Engineering a nanobody against a lipoate--protein ligase from Thermoprotei

The target is a lipoate--protein ligase from Thermoprotei, or possibly one domain of it: MNNSIKKSITHRVPGGKTLKIDAEFKDDVIVDIVISGDFFAYPEEGIEMLENDLKGKTINEAIRIIDDYRDKIELLGISLDNIKNLLIEIFRGES

The starting binder is a nanobody (VHH) of 113 residues: QVQLQESGGGLVQPGGSLRLSCAASGTGASLNVAGWYRQAPGKERELVASISSNGKTNYAESVEGRFTISRDNVKNTLYLQMNSLKPEDTAMYYCRDMPRRSWGQGTQVTVSS

Folding the sequences together gives this model.
């Protein structure tokens, strides 16, 4: 058995936008992550850049990286706090 | 460089309407991806409405259904129609040309009885 765990969570933010996080963890390290949904993001590659920066990071490092993206991407419909909170939730929780 | 000038702010009673304008001028003044931000005293600047080059719009939950962003690509002017204004909408409003990361000076909107 692989010692990594795949988890998925979907959240509908009040106001109608959907945020989905698919993540694979090994211990507290993010092996892979996909952040998706029907929200606005600019630049168009900004979410992909964030996904790439989160790979190989611990949860604590990931939290700081997400906060640093406040100056790197513009989001509407969801927030960086939404992404951060769901990532923490999926890491701590079952599913 | 693109120069941005907001106008149309003012004092309005709750429930009232205002139409903000943002004129873009200068070299390369074609707006592609643009938005309206606002900043209330003591708060961070927040994006409230965005519009893409093909006209797709997005809104913050707090303004959905009340604000309408639009633009005139011939005049390079961005608009924000604000209806059903609330005291919580009181802020300095800025337009932004997102690729160029430039800001205007802002136009004040004050919603008070």
């Amino acid at each position: 058995m692989n010692n990594s765990i795949k988890k998925s969570i979907t959240h509908r933010v009040p106001g109608g936008k959907t945020l989905k996080i698919d993540a694979e963890f090994k211990d507290d390290v993010i092996v892979d992550i996909v952040i998706s949904g029907d929200f606005f993001a600019y630049p168009e590659e900004g979410i992909e850049m964030l996904e790439n920066d989160l790979k190989g990071k611990t949860i604590n490092e990931a939290i700081r990286i997400i906060d640093d993206y406040r100056d790197k991407i513009e989001l509407l419909g969801i927030s960086l706090d939404n992404i951060k909170n769901l990532l923490i939730e999926i890491f701590r929780g079952e599913s | 460089q693109v120069q941005l000038q907001e106008s149309g702010g003012g004092l309005v009673q709750p429930g009232g309407s205002l139409r903000l304008s943002c004129a873009a001028s200068g070299t390369g003044a074609s707006l592609n991806v643009a938005g309206w931000y606002r900043q209330a005293p003591g708060k961070e600047r927040e994006l409230v409405a965005s519009i893409s080059s093909n006209g797709k719009t997005n809104y913050a939950e707090s303004v959905e259904g009340r604000f309408t962003i639009s633009r005139d690509n011939v005049k390079n002017t961005l608009y924000l129609q604000m209806n059903s204004l609330k005291p919580e909408d009181t802020a300095m409003y800025y337009c932004r040309d997102m690729p160029r990361r430039s800001w205007g000076q802002g136009t004040q909107v004050t919603v008070s009885s």

The site centres on four strand residues of the target: the aromatic Phe40 and Tyr42, the acidic Glu74 and the aliphatic Leu76. At the start, binder residues Val33, Leu47, Ser50, Asn58 and Met98 surround target Phe40. Leu47 and Asn58 also touch target Leu76, and Met98 reaches target Tyr42. Target Glu74 rests against binder Tyr37 and forms a salt bridge with binder Arg96. Elsewhere, binder Asn58 hydrogen-bonds to target Lys17, and binder Glu61 lies against target Pro14.

Numbering is sequential along each chain and follows no antibody scheme. All structures and binding outcomes here are computed predictions, and none has been checked by experiment.

1. Val33Thr + Met98Phe is predicted to bind more loosely than the starting design. Binder Val33, in CDR1, originally touches target Phe40, while Met98, in CDR3, touches both Phe40 and Tyr42. Threonine puts a hydroxyl in place of a methyl group, and phenylalanine replaces a flexible chain with a rigid ring. The variant cannot be placed reliably on the target, and the two effects cannot be separated. The starting sequence remains the working design.

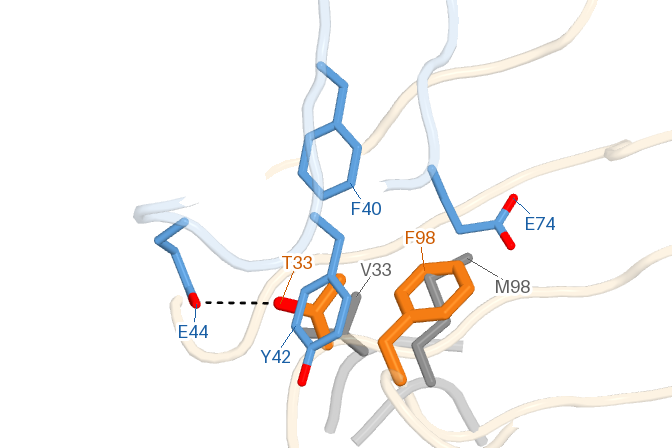
Val33Thr + Met98Phe is shown with target Phe40, Tyr42, Glu44 and Glu74, with old side chains in gray, new ones in orange and target residues in blue. The close-ups each come from a single predicted structure, whose polar contacts are dashed; the text follows the consensus of the predictions, so the two can differ.

2. Met98Phe + Arg101Lys is computed to be favorable for binding. Binder Phe98 keeps the methionine's contacts with target Phe40 and Tyr42 and adds Glu74. Position 101, also in CDR3, has no lasting contact before or after. Binder Asn58 picks up target Phe39, while target Glu74 loses its Tyr37 contact and Arg96 salt bridge. Aromatic packing is a plausible source of the benefit, which would cast suspicion on Thr33 in design 1, but neither substitution is isolated. Both enter the working design.

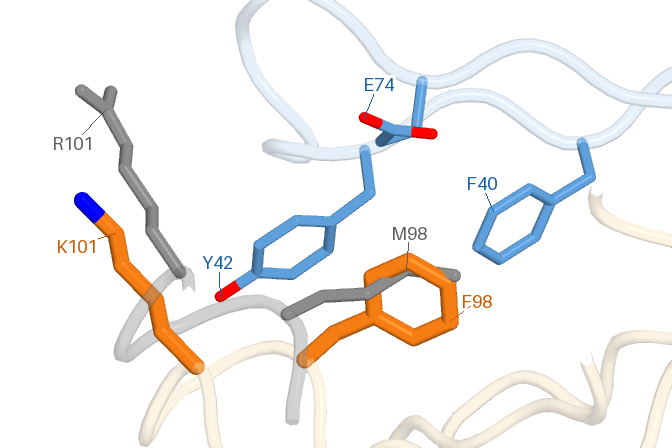
Met98Phe + Arg101Lys is shown with target Phe40, Tyr42 and Glu74.

3. Lys56Tyr brings a decline in predicted affinity from the working design. Binder Lys56, in CDR2, grazes target Asp38, whereas the tyrosine finds no steady partner. Removing the positive charge may cost a weak attraction to the aspartate. Lys56 stays.

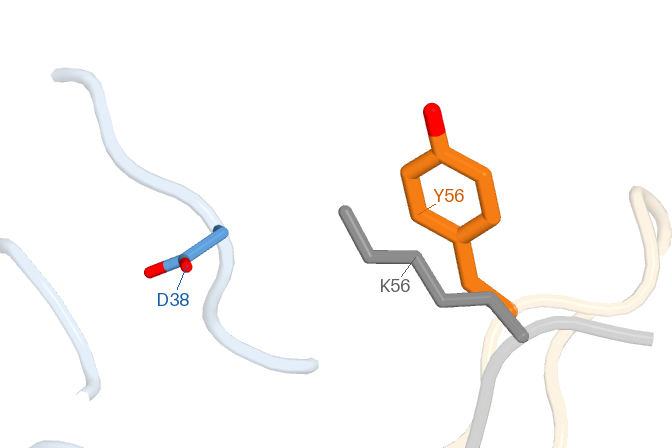
Lys56Tyr is shown with target Asp38.

4. For Ser50Thr + Tyr59Ile, the prediction is essentially no change in binding. Both positions lie in the binder's CDR2. Thr50, with its extra methyl group, keeps target Phe40 and reaches Leu76. Tyr59 brushes target Leu76 and Gly77, and Ile59 only Leu76. Binder Val33 also loses a contact that it makes with target Tyr42 in the working design. Small gains and losses may cancel, and the pair is not carried forward.

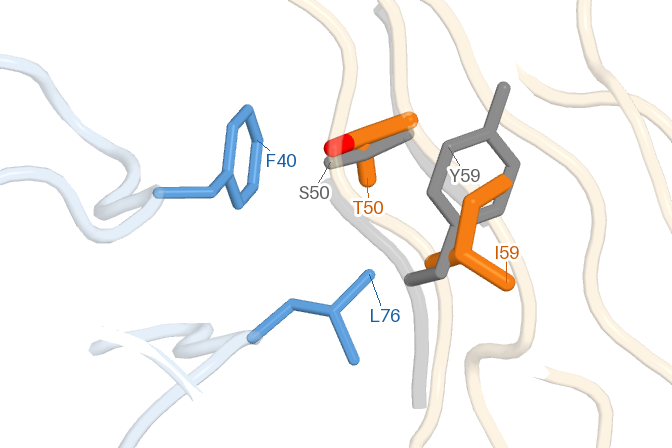
Ser50Thr + Tyr59Ile is shown with target Phe40 and Leu76.

5. Phe98Glu is expected to leave the nanobody binding far less tightly. The binder's phenylalanine lies against target Phe40, Tyr42 and Glu74, and with glutamate no dependable binding geometry emerges. The substitution probably does double harm, removing a ring from an aromatic patch and bringing a negative charge toward Glu74. Phe98 is retained.

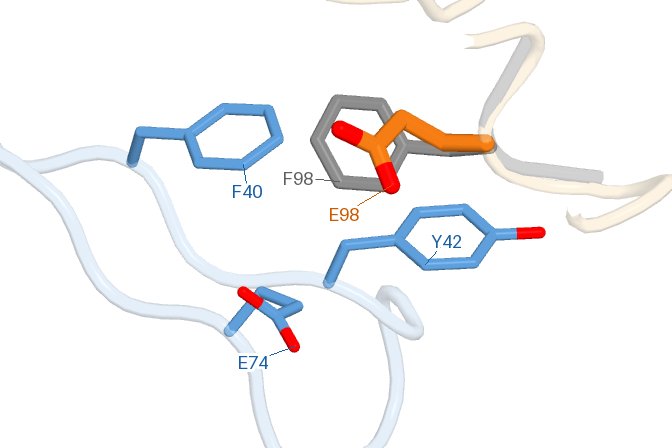
Phe98Glu is shown with target Phe40, Tyr42 and Glu74, with the variant laid onto the earlier design's pose.

6. Phe98Asp is modelled as strongly unfavorable for binding. Again the complex is too uncertain for new contacts to be read. Aspartate carries the same charge as glutamate on a shorter chain, so the two results suggest that an acid of either length is a poor replacement for the ring. The working design is unchanged.

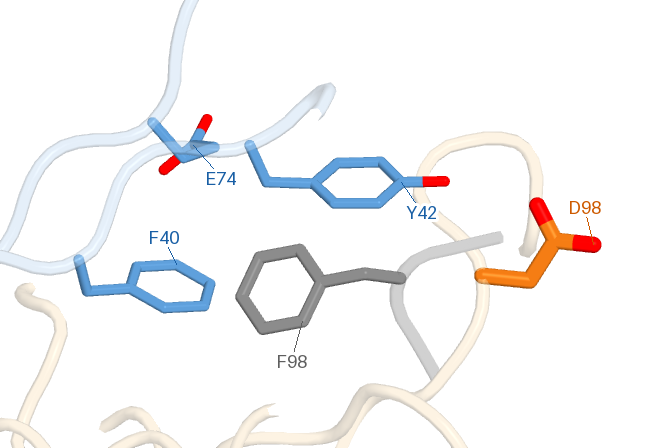
Phe98Asp is superimposed on the earlier design's pose, beside target Phe40, Tyr42 and Glu74.

7. Asn32Tyr lowers the predicted affinity relative to the working design. Neither side chain at this CDR1 position engages the target steadily, although binder Asn58 loses its contact with target Phe39. The bulky ring might disturb the loop, but the local contacts do not explain the result. Asn32 stays.

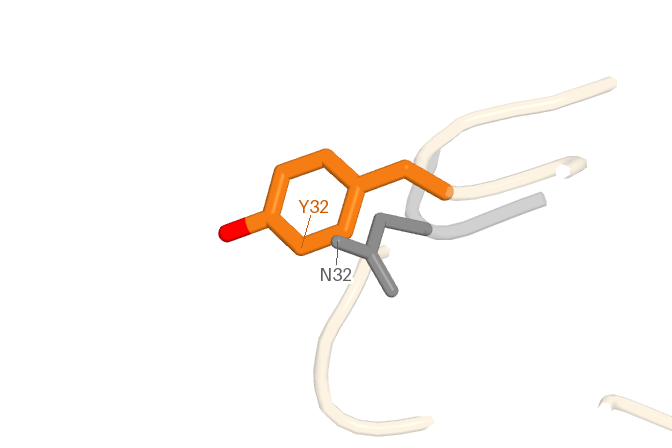
Asn32Tyr is shown with no target residue close enough to be drawn.

8. The binding prediction for Ser50Lys is a large loss. The binder's small Ser50 sits directly against target Phe40, and the lysine variant has no trustworthy placement. Since threonine is tolerated here in design 4, the likely difficulty is fitting a long, charged side chain against a nonpolar surface. The substitution is dropped.

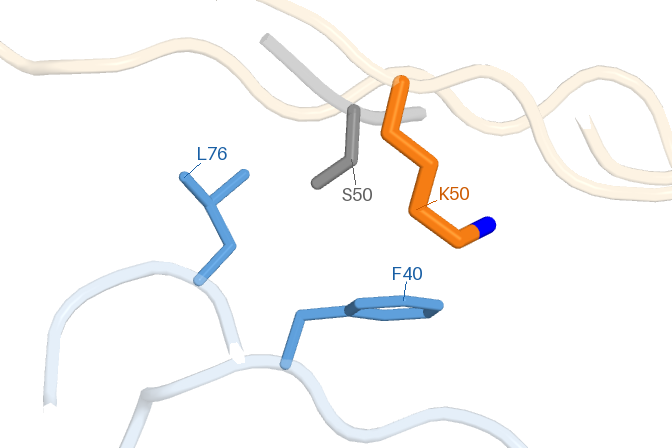
Ser50Lys is shown with target Phe40 and Leu76.

9. Val33Asp is expected to leave the nanobody binding more tightly. Binder Val33 touches target Phe40 and Tyr42, whereas Asp33 touches only Tyr42, and the binder shifts on the target. Binder Arg96 now lies against target Glu74 and recovers its salt bridge, while binder Glu44 approaches the like-charged target Asp81. Binder Asn58 gives up its hydrogen bond to target Lys17 and its contacts with Phe39 and Leu76. The benefit may therefore come from the new seating as much as from the aspartate's own contact. Asp33 joins the working design.

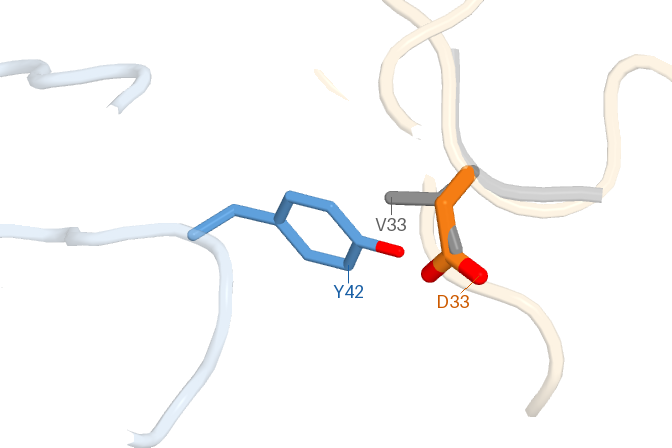
Val33Asp is shown with target Tyr42, with the old binder laid onto the new pose.

10. Ser52Leu has a favorable computed effect on binding. Binder Ser52, in CDR2, has no steady contact, but leucine reaches both target Phe40 and Tyr42. Binder Asp33 also gains a hydrogen bond to Tyr42. The larger nonpolar side chain probably covers exposed ring surface and may steady the tyrosine beside the aspartate. Leu52 is carried forward.

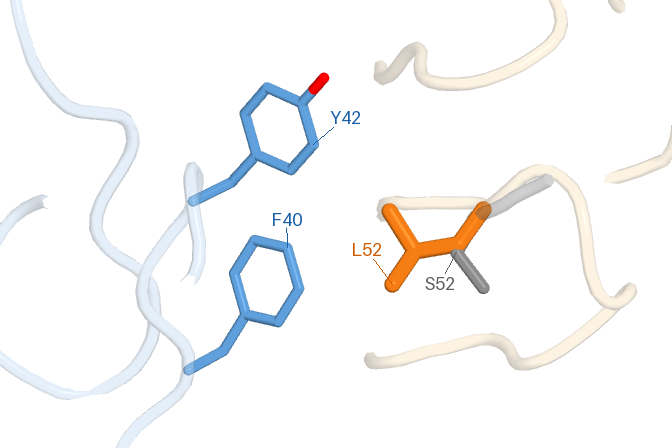
Ser52Leu is shown with target Phe40 and Tyr42.

11. Tyr59Asp + Pro99Asn produces a steep decline in predicted affinity. Binder Tyr59 only skims target Leu76, and Pro99, in CDR3, only skims Tyr42, yet the variant cannot be positioned with confidence. A charge near the leucine or a more flexible loop beside binder Phe98 could be responsible, but the pair does not distinguish them. Neither is kept.

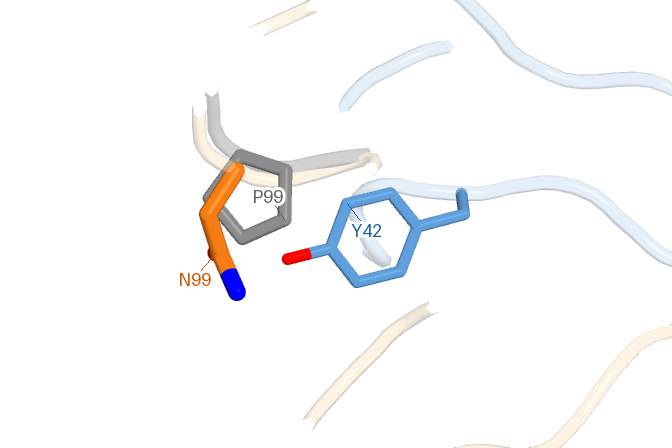
Pro99Asn is shown with target Tyr42, with the variant laid onto the earlier design's pose.

12. For Ser30Gly, the computed result is no appreciable change in binding. This CDR1 position makes no persistent contact as either serine or glycine, so the side chain appears to contribute little to the interface. The working design keeps Ser30.

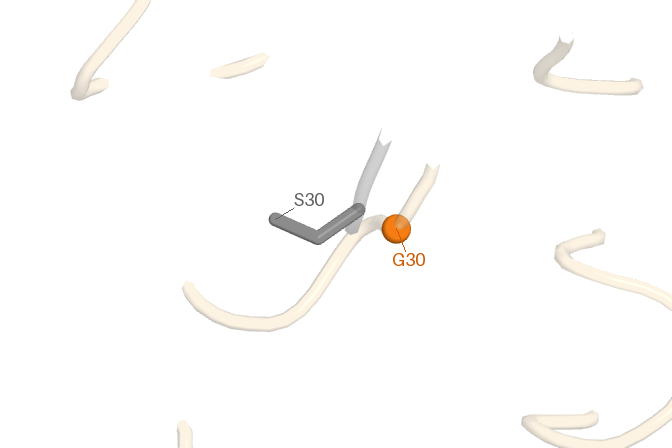
Ser30Gly is shown with no target residue near enough to appear.

13. Asp33Gln is predicted to leave the nanobody binding far less tightly. Binder Gln33 still rests against target Tyr42, but the aspartate's hydrogen bond is gone. Glutamine is longer and uncharged, which suggests that this interaction depends on the reach or charge of the short carboxylate. Asp33 stays.

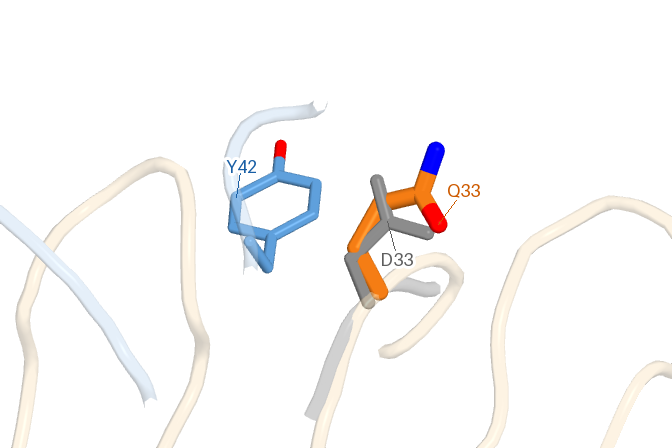
Asp33Gln is shown with target Tyr42.

14. Asn54Asp is modelled as roughly neutral for binding. The substitution adds a negative charge to CDR2 with little change in shape, and neither residue holds a contact with the target. The working design is unchanged.

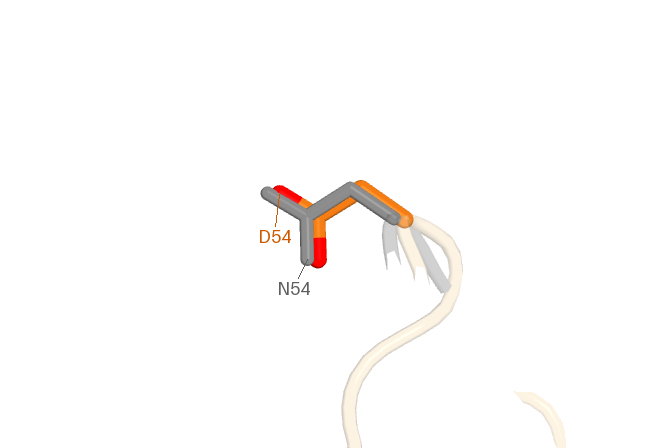
Asn54Asp is shown with no target residue within drawing distance.

15. Ser50Thr + Asn54Asp + Pro99Glu gives an improvement in predicted affinity over the working design. The three binder positions keep their previous roles: Thr50 lies against target Phe40, Asp54 has no steady partner, and Glu99 just grazes target Tyr42. The new contact is elsewhere, between binder framework residue Leu47 and target Glu74. Asn54Asp is neutral alone, and Ser50Thr belongs to a neutral pair in design 4, but this does not isolate Pro99Glu, because substitutions can act together. All three enter the working design.

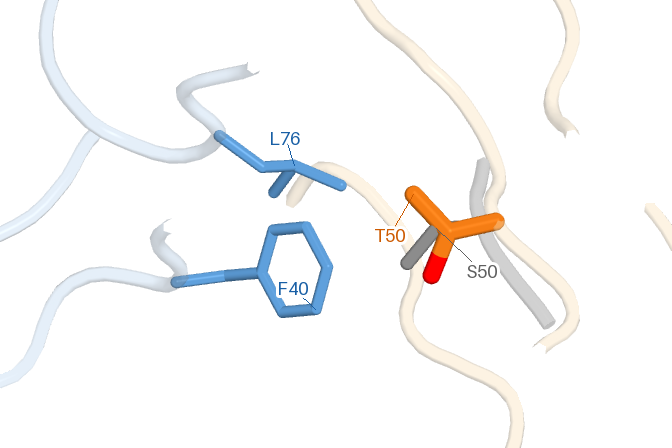
Ser50Thr is shown with target Phe40 and Leu76.

16. The prediction for Phe98Trp is a large loss of binding. In the working design, binder Phe98 touches target Tyr42 and Glu74. Tryptophan keeps both and adds Phe40, but binder Leu47 loses target Phe40, Glu74 and Leu75. The larger ring may prop the framework away from the target, so that a local gain costs more elsewhere. Phe98 is retained.

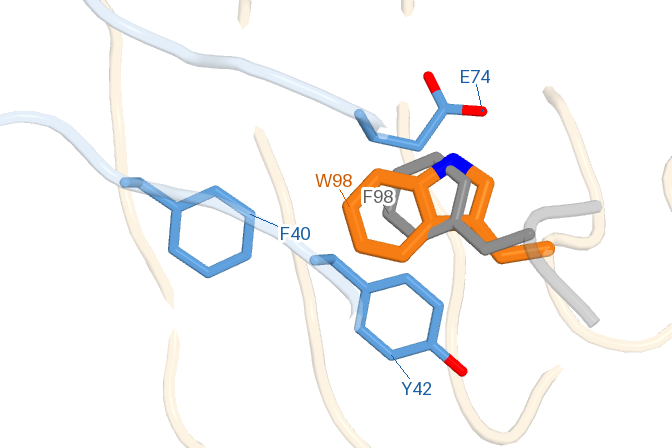
Phe98Trp is shown with target Phe40, Tyr42 and Glu74.

17. Asp33Thr + Phe98Met is expected to bind far more loosely than the working design. Binder Thr33 touches target Tyr42 without the hydrogen bond, while Met98 keeps Tyr42 and Glu74. In the binder's framework, Tyr37 gains target Glu74, Leu47 loses Phe40 and Glu74, and Glu44 moves away from target Asp81. Both the missing hydrogen bond and the missing ring are plausible causes, and their shares cannot be assigned. Neither substitution is kept.

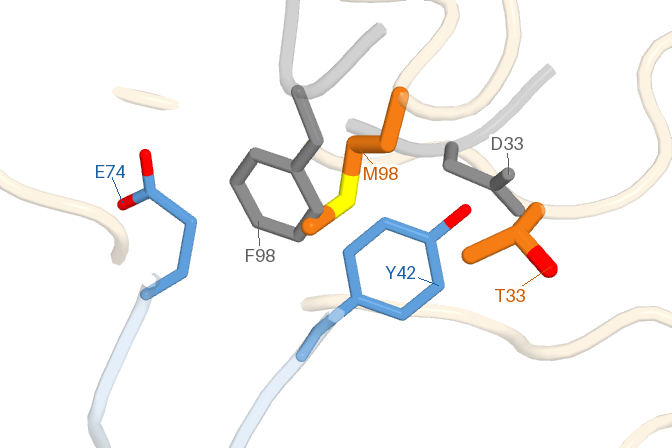
Asp33Thr + Phe98Met is shown with target Tyr42 and Glu74.

18. Phe98Leu is computed to be strongly unfavorable for binding. Binder Leu98 holds target Tyr42 but no longer reaches Glu74, and binder Leu47 loses Glu74 and Leu75. The like charges of binder Glu44 and target Asp81 separate, evidently without enough benefit to compensate. Nonpolar character alone seems insufficient at position 98, where the size and flat shape of the phenyl ring probably matter. Phe98 stays.

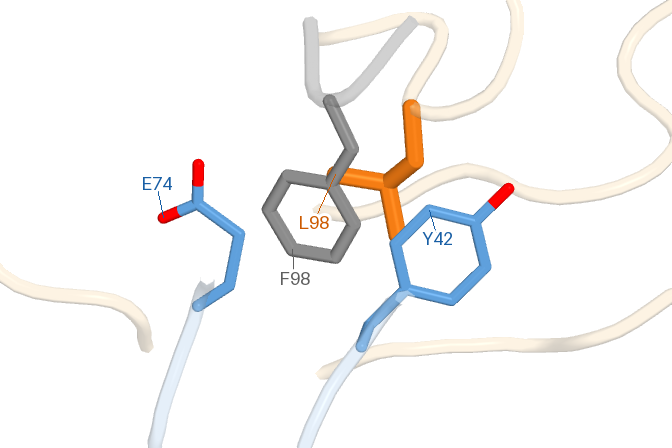
Phe98Leu is shown with target Tyr42 and Glu74.

The best design overall is design 15, which has a confidently modelled interface and is predicted to bind far better than the start. It carries Val33Asp + Ser50Thr + Ser52Leu + Asn54Asp + Met98Phe + Pro99Glu + Arg101Lys.

Its sequence is: QVQLQESGGGLVQPGGSLRLSCAASGTGASLNDAGWYRQAPGKERELVATILSDGKTNYAESVEGRFTISRDNVKNTLYLQMNSLKPEDTAMYYCRDFERKSWGQGTQVTVSS

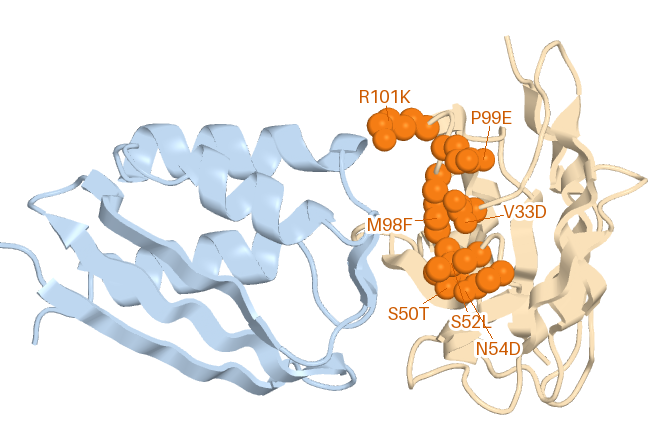
The whole final complex is shown with the target in pale blue, the binder in pale orange and the side chains that differ from the start as orange spheres.

The predictions favor a binder that covers target Phe40 and Tyr42 closely and supplies polar partners for Tyr42 and Glu74. The clearest preferences are for phenylalanine at binder position 98, against Tyr42 and Glu74; aspartate at 33, hydrogen-bonded to Tyr42; and leucine at 52, across both target rings. Position 50, against Phe40, suits a small residue such as serine or threonine.

Several unchanged binder residues complete the modelled interface, although no substitution tests them. Leu47 spans target Phe40, Glu74, Leu75 and Leu76, and Asn58 adds cover on Phe40. Tyr37 and Arg96 hold target Glu74 through a hydrogen bond and a salt bridge, respectively, and Glu61 pairs with target Arg12. The closeness of binder Glu44 to target Asp81 appears to be tolerated.

The predictions disfavor an acid, leucine or tryptophan at binder position 98, glutamine at 33, lysine at 50, and tyrosine at 32 or 56. Threonine at 33 and the pair Tyr59Asp + Pro99Asn also fare poorly, though only combined substitutions support that conclusion. Overall, they favor side chains sized to fit the target's two aromatic rings while leaving binder Leu47 seated against the strands.